# Fitting a minibinder to a DUF177 protein

A surface that mixes exposed nonpolar groups with charges of both signs poses a difficult chemical problem. A binder must cover the nonpolar patches without stripping water from charges that it cannot pair. The DUF177 domain-containing protein from a Flavobacteriales bacterium presents such a site.

Target sequence, possibly one domain of the protein: MVKFKDFEIQFSTLKLGSHKFSFDIEDSFFKLFDFSEIEKANIRATITLVKKTTLLQLNFSMNGYLTLACDRCTEDFQQEINQHFELIVKFSDILENIESDEILILSSKEHTLSLARYIYEFSHLSLPHKRTHQSIDECNPEMLEHINQMGLTKNINETIDPRWENLKQLKTK

Starting minibinder, 83 residues: GRSLRDFFEEAMERIPEEFRPPYRELLARVEAVSDPAEMLRLVEEAPDSVEMKASPVEQEIARRYFLKAVLRYLLARAEEASQ

Modelled complex:
Amino acid sequence: MVKFKDFEIQFSTLKLGSHKFSFDIEDSFFKLFDFSEIEKANIRATITLVKKTTLLQLNFSMNGYLTLACDRCTEDFQQEINQHFELIVKFSDILENIESDEILILSSKEHTLSLARYIYEFSHLSLPHKRTHQSIDECNPEMLEHINQMGLTKNINETIDPRWENLKQLKTK
Amino acid sequence: GRSLRDFFEEAMERIPEEFRPPYRELLARVEAVSDPAEMLRLVEEAPDSVEMKASPVEQEIARRYFLKAVLRYLLARAEEASQ
Repeated sequence: MVKFKDFEIQFSTLKLGSHKFSFDIEDSFFKLFDFSEIEKANIRATITLVKKTTLLQLNFSMNGYLTLACDRCTEDFQQEINQHFELIVKFSDILENIESDEILILSSKEHTLSLARYIYEFSHLSLPHKRTHQSIDECNPEMLEHINQMGLTKNINETIDPRWENLKQLKTK
Repeated sequence: GRSLRDFFEEAMERIPEEFRPPYRELLARVEAVSDPAEMLRLVEEAPDSVEMKASPVEQEIARRYFLKAVLRYLLARAEEASQ
């Protein structure tokens, strides 16, 4: 089983310049976290770490596939991802430094960097805003028909009273 | 058939207990509405209307669970109406 420590790197012993780390991110990785939308995955995470004199620059390449519930029909589909993310690691011993999603502040005493949380977050951030089957033909046709009918009833600028009265009856159920 | 509350309670079991109280308030708001479009809009807007001590990623995951719950409920309701 994977452990958090499997995604830890020792950066203090690295020479200045570029270094690469690769991880296979599968179902068991996401079980390390209490809370995840991703249950089935096959992702290659490749991290290029550039060690500079005052900071580390990490570029994450997230490439692979994962399984999601479709936003149109709720059935599972396979989502391809191919995304890149940057993390800047700065060193400061000042207590009130401000971190952000792109900037991590470490004490000058730190020697290791845990990548697991970032891989988890970047995996979720790799997902598209609308998560649907690639083609509408792959969606459950009965659900799609029902959603389309409900969407058509949302367009109630029409002056036809019988349709308006039918909607009132549906709302009382 | 299964109620909207049944679907929501199932979704709440998938998130940590400390994140659940804001979603019980959301459930009450969604239960007060019968229009499918309004139900979906309420859940889609949840990060703006639900205060939660969670990272942006965790907030989106929770919203996705409840979006799926509403969609599954609407599917079940539509199937019942078509019989």

The binder made most of its contacts through helix 4. Each design below was made from, and compared with, the best so far, called the incumbent. Mutated residues belong to the binder, and their contact partners to the target. All structures and outcomes were computed, not measured, and real binding may differ.

## 1. Arginine 64 to glutamate

Arg64, in helix 4, formed salt bridges with the target's Glu37 and Asp71 and lay against Arg131. Glutamate was predicted to weaken binding greatly. The variant could not be placed reliably, but repulsion from the two acids is a plausible cause.

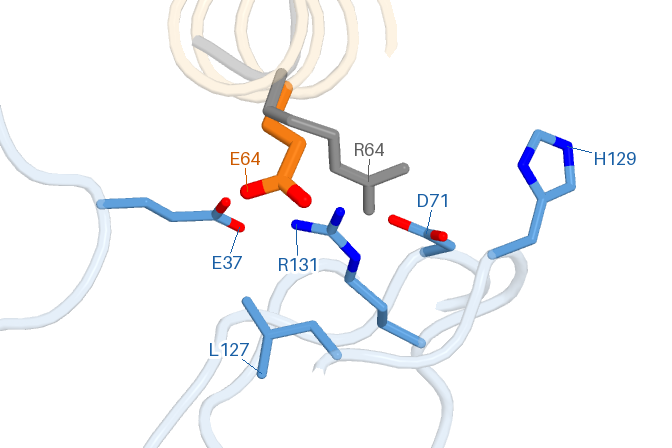
Arginine 64 (gray) to glutamate (orange), overlaid on the earlier pose, with target Glu37, Asp71 and Arg131 (blue). These views use one predicted model apiece and draw its polar contacts as dashes; the text follows the consensus of the predictions, so the two can differ.

## 2. Arginine 14 to tryptophan

In helix 1, Arg14 paired with the target's Glu39. Tryptophan was expected to reduce affinity. No dependable pose emerged, leaving the cause uncertain, though the bulky ring may have been hard to accommodate.

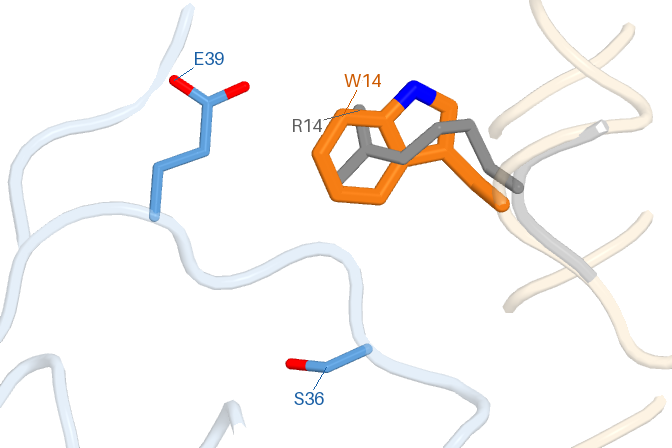
Arginine 14 to tryptophan, with target Ser36 and Glu39.

## 3. Leucine 67 to lysine

Leu67, in helix 4, had no consistent partner on the target. With lysine, the modelled interface improved greatly, and this design became the incumbent. Lys67 also lacked a lasting contact, although binder Arg14 gained a hydrogen bond to the Ser36 backbone and binder Pro16 met Asp34. Local contacts do not explain the gain; longer-range attraction to the target's Asp71 is one possibility.

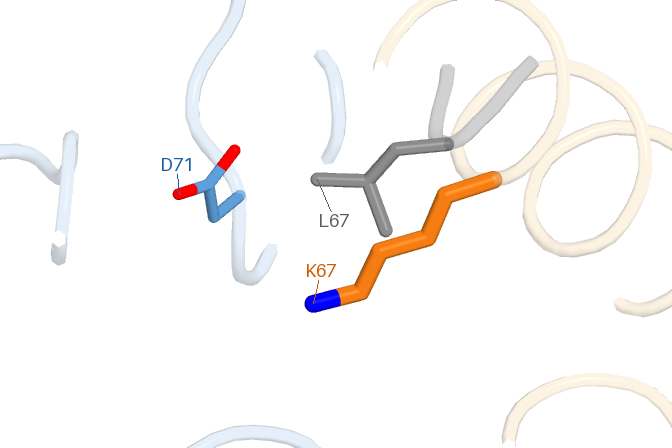
Leucine 67 to lysine, with target Asp71.

## 4. Glutamate 58 to phenylalanine

Glu58, early in helix 4, rested against the target's Phe35 and paired with Arg117. Phenylalanine was predicted to weaken binding. It touched Phe35 but lost the salt bridge, and binder Pro16 and Phe19 lost their Phe35 contacts. The ring may have disturbed existing packing while sacrificing a useful charge.

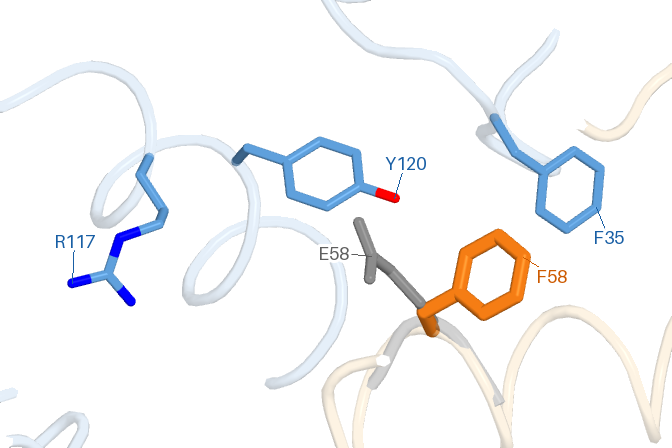
Glutamate 58 to phenylalanine, with target Phe35, Arg117 and Tyr120.

## 5. Arginine 64 to lysine

In the incumbent, Arg64 paired with the target's Asp71 and hydrogen-bonded to His129. The modelled interface deteriorated sharply with lysine. A bond to the His129 backbone survived, but the salt bridge did not. Positive charge alone seemed insufficient without arginine's reach and broad guanidinium group.

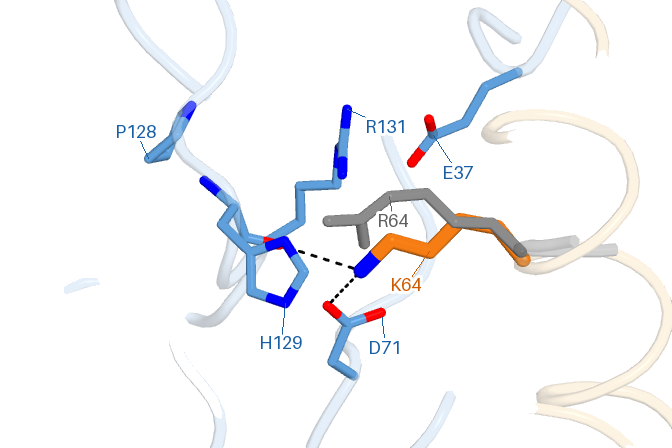
Arginine 64 to lysine, with target Asp71, His129 and Arg131.

## 6. Lysine 68 to asparagine and alanine 78 to lysine

Along helix 4, Lys68 bonded to the target's Asp71 and the Ala69 backbone, while Ala78 touched His146. Together, the mutations were expected to reduce affinity greatly. Asn68 only grazed the target, whereas Lys78 reached His146, Gln149 and Met150. Losing the Lys68 bonds is a likely cause, although neither mutation was tested alone.

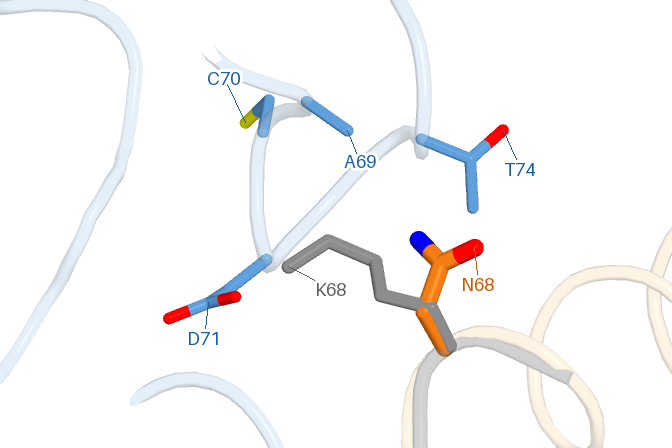
Lysine 68 to asparagine, with target Ala69, Asp71 and Thr74.

## 7. Aspartate 48 to serine

The loop residue Asp48 formed a salt bridge with the target's Arg163. Weaker binding was predicted for serine. The small, neutral side chain found no regular partner, suggesting that the charge pair had helped secure the loop.

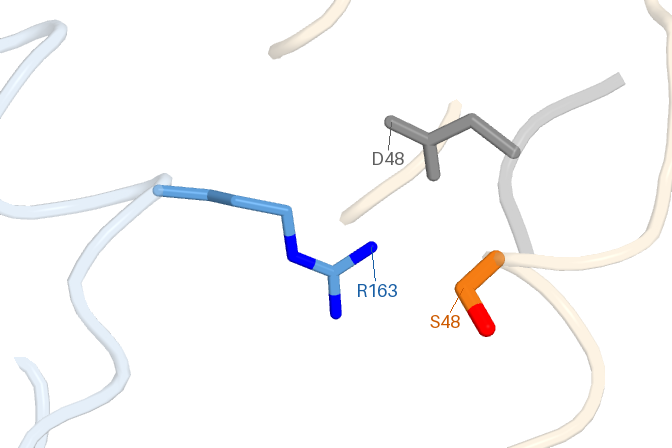
Aspartate 48 to serine, with target Arg163.

## 8. Glutamate 60 to asparagine and glutamate 79 to arginine

Both helix 4 glutamates sat near target acids: Glu60 touched Trp164 close to Asp161, and Glu79 touched Met143 and His146 close to Glu142. The modelled interface improved, and both mutations joined the incumbent. Asn60 kept the Trp164 contact, while Arg79 formed a salt bridge with Glu142. Relief of repulsion probably helped, but the two contributions cannot be separated.

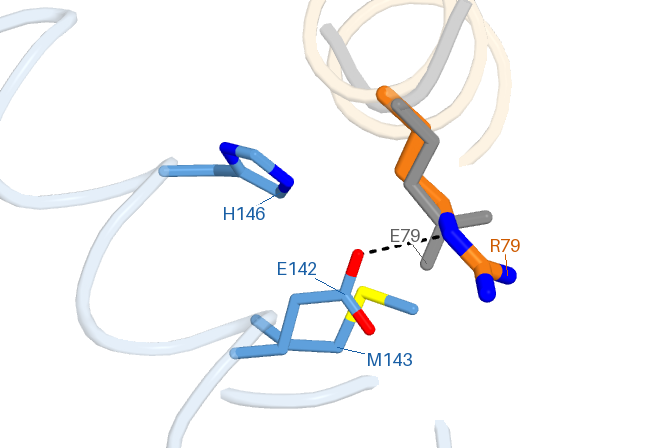
Glutamate 79 to arginine, with target Glu142, Met143 and His146.

## 9. Tyrosine 65 to leucine

Tyr65, in helix 4, lay against the target's Phe35 and Ser36, hydrogen-bonding to the latter's backbone. Leucine was expected to enhance affinity and was carried forward. It merely brushed Ser36 and Glu37, but binder Arg14 gained a backbone-to-backbone bond with Ser36, and binder Pro36 and Ala54 met Met150 and Phe35, respectively. The smaller side chain may have let the binder settle more closely.

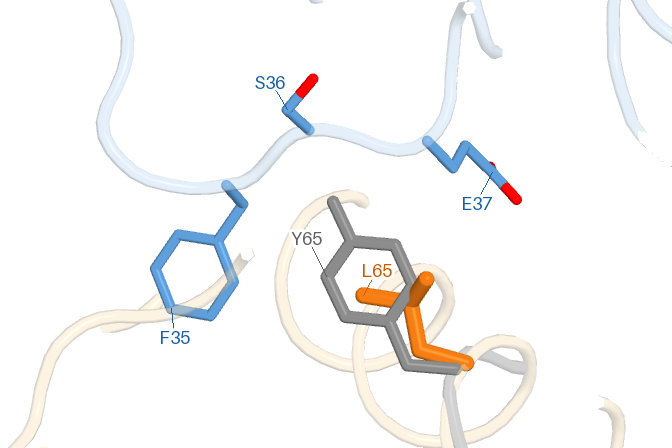
Tyrosine 65 to leucine, with target Phe35, Ser36 and Glu37.

## 10. Asparagine 60 to lysine

Asn60 leaned on the target's Trp164. Lysine was predicted to weaken binding substantially. It left Trp164 and approached Arg131, and binder Asp48 lost its bridge to Arg163. With target charges of both signs nearby, this position may be best left neutral.

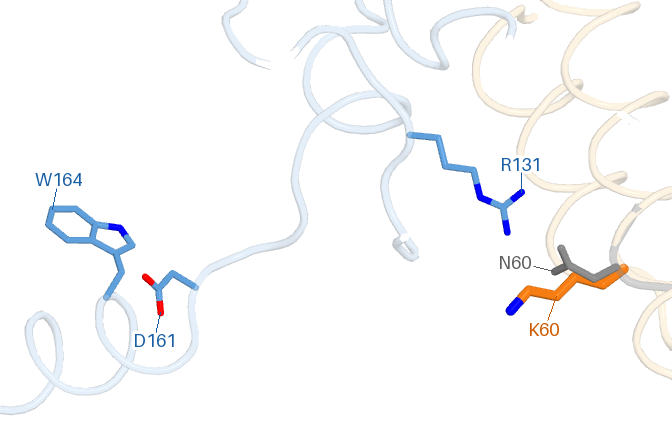
Asparagine 60 to lysine, with target Arg131, Asp161 and Trp164.

## 11. Alanine 37 to glutamate and glutamate 58 to histidine

Ala37, in helix 3, scarcely reached the target's Leu152 and Asn155, while Glu58 engaged Phe35 and Arg117. The modelled interface deteriorated severely. Glu37 made fuller contact with both neighbors, and His58 touched Phe35 and Tyr120 without pairing with Arg117. The missing salt bridge may have mattered, though either mutation could have contributed.

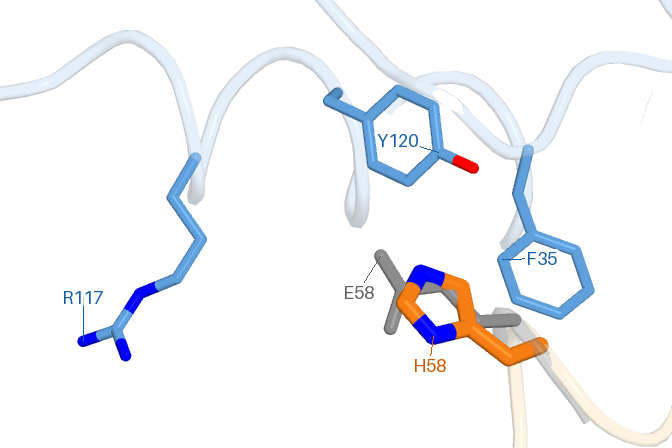
Glutamate 58 to histidine, with target Phe35, Arg117 and Tyr120.

## 12. Arginine 64 to tyrosine

Arg64 now bridged the target's Glu37 and Asp71 and bonded to the His129 backbone. A large reduction in affinity was expected with tyrosine. It hydrogen-bonded to Asp71 and the Ala69 backbone, but a neutral ring apparently could not replace two salt bridges.

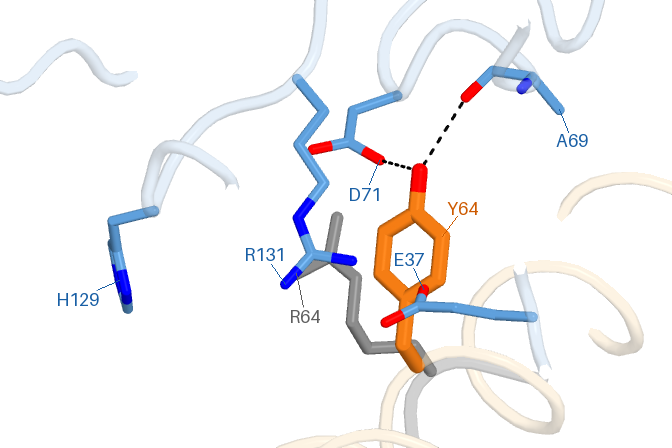
Arginine 64 to tyrosine, with target Glu37, Ala69 and Asp71.

## 13. Leucine 71 to tryptophan

Leu71, in helix 4, contacted the target's Thr74 and Ile156. Tryptophan left predicted binding essentially unchanged, so the incumbent stood. The ring reached Ile147 and Leu152 and bonded to the backbones of Asp71 and Arg72, but binder Lys68 lost its bonds to Ala69 and Asp71. Gains and losses may have cancelled.

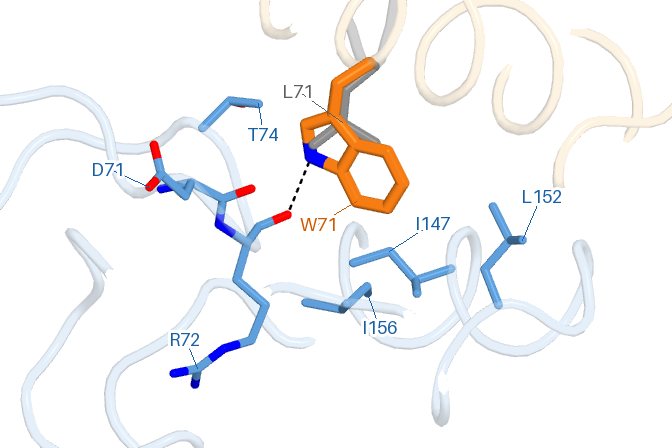
Leucine 71 to tryptophan, with target Asp71, Arg72, Ile147 and Ile156.

## 14. Aspartate 48 to asparagine and valine 57 to glutamate

Asp48 paired with the target's Arg163, while Val57, in helix 4, nestled against Glu121, His124 and Leu125. The combination was predicted to weaken binding. Neither replacement held a stable contact. Both removing the loop's charge and placing an acid near Glu121 could have been costly.

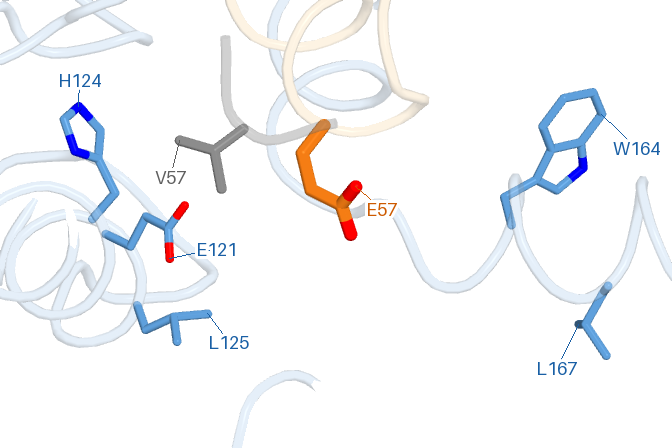
Valine 57 to glutamate, with target Glu121, His124 and Leu125.

## 15. Glutamate 58 to leucine

Glu58 linked the target's Phe35 and Arg117. With leucine, the modelled interface deteriorated greatly. Leu58 touched Phe35 and Tyr120, but the salt bridge vanished, as did binder Ser55's hydrogen bond to Glu121. Nonpolar contact again seemed a poor exchange for the charge pair.

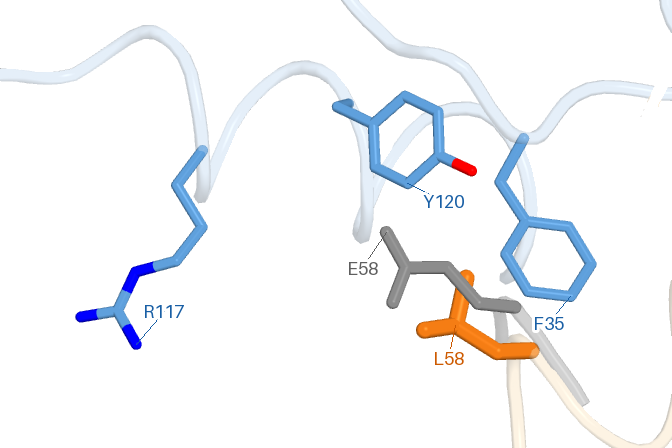
Glutamate 58 to leucine, with target Phe35, Arg117 and Tyr120.

## 16. Glutamate 58 to glutamine and arginine 79 to methionine

Glu58 and Arg79 paired with the target's Arg117 and Glu142, respectively. This design was expected to have reduced affinity. Gln58 still touched Phe35 and Met79 lay against Met143, but both salt bridges were gone, and either loss might account for the result.

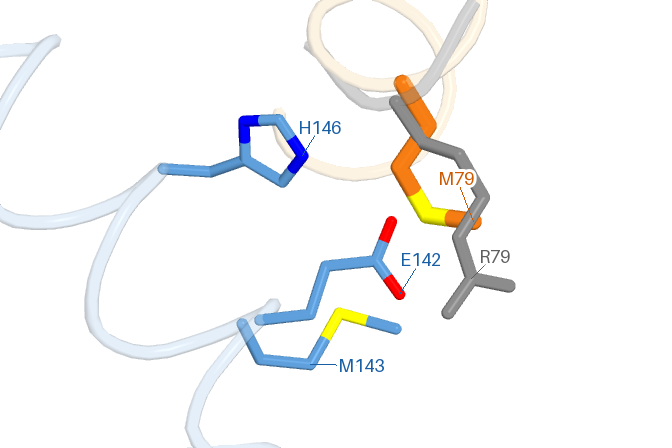
Arginine 79 to methionine, with target Glu142, Met143 and His146.

## 17. Alanine 37 to glutamate and alanine 62 to phenylalanine

Ala37 skimmed the target's Leu152 and Asn155, and Ala62, in helix 4, just reached Phe35. Much weaker binding was predicted. Glu37 met Leu152 and Phe62 met Phe35, while binder Pro16 and Phe19 parted from Asp34 and Phe35, respectively. Crowding is plausible, but Glu37, also present in design 11, may share responsibility.

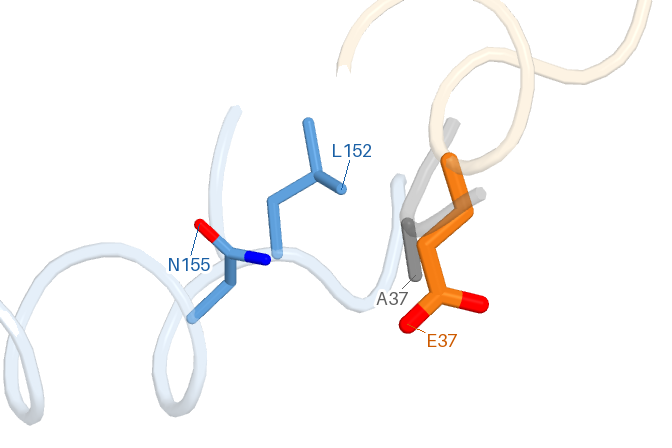
Alanine 37 to glutamate, with target Leu152 and Asn155.

## 18. Arginine 14 to threonine

Arg14 hydrogen-bonded to the target's Ser36 backbone and paired with Glu39. Expected affinity was about the same with threonine, and the incumbent was retained. Thr14 lost the salt bridge but bonded to the backbones of Phe35 and Ser36, suggesting that the charge was dispensable.

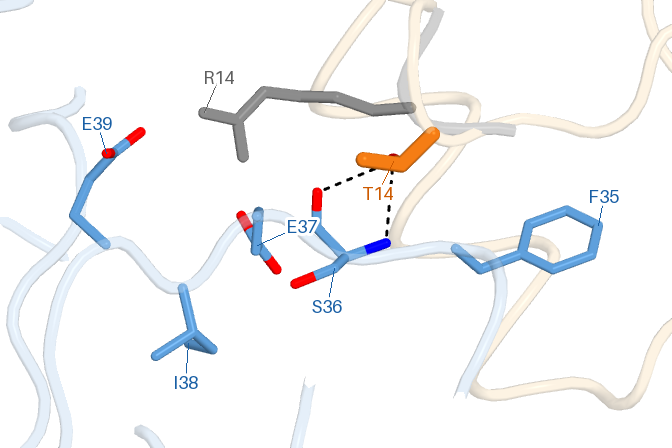
Arginine 14 to threonine, with target Phe35, Ser36 and Glu39.

## What the target wants from a binder

Design 9 was the best overall, with a confidently modelled interface that was greatly improved over the start. It carried glutamate 60 to asparagine, tyrosine 65 to leucine, leucine 67 to lysine and glutamate 79 to arginine.

Final sequence: GRSLRDFFEEAMERIPEEFRPPYRELLARVEAVSDPAEMLRLVEEAPDSVEMKASPVEQNIARRLFKKAVLRYLLARAREASQ

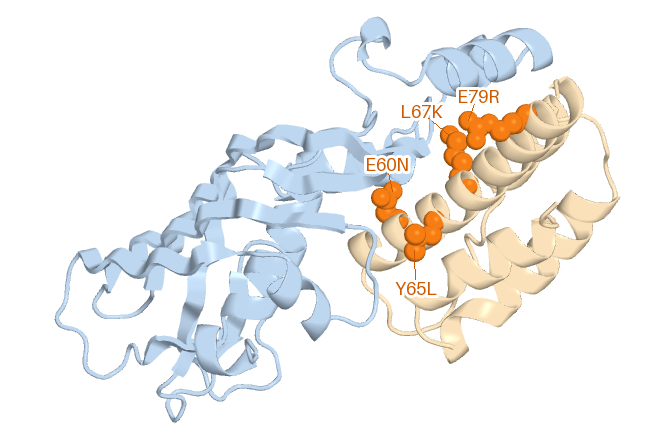
The final complex, with the target pale blue, the binder pale orange and side chains that differ from the start as orange spheres.

The predictions favor an interface carried by helix 4, with charges matched locally. The clearest preferences are arginine at binder position 64, facing Glu37 and Asp71, and glutamate at 58, facing Arg117. They also favor aspartate at 48 opposite Arg163, and lysine at 67 and leucine at 65 despite little direct contact. Position 60 appears to suit a neutral side chain beside Trp164. Support for binder Val57, Lys68 and Arg79 is less certain because it comes from paired mutations.

The predictions disfavor placing like charges together, trading the salt bridges at 58 or 64 for packing, and probably adding aromatic bulk around the target's Phe35, which binder Ile15, Pro16, Phe19 and Ile61 already cover.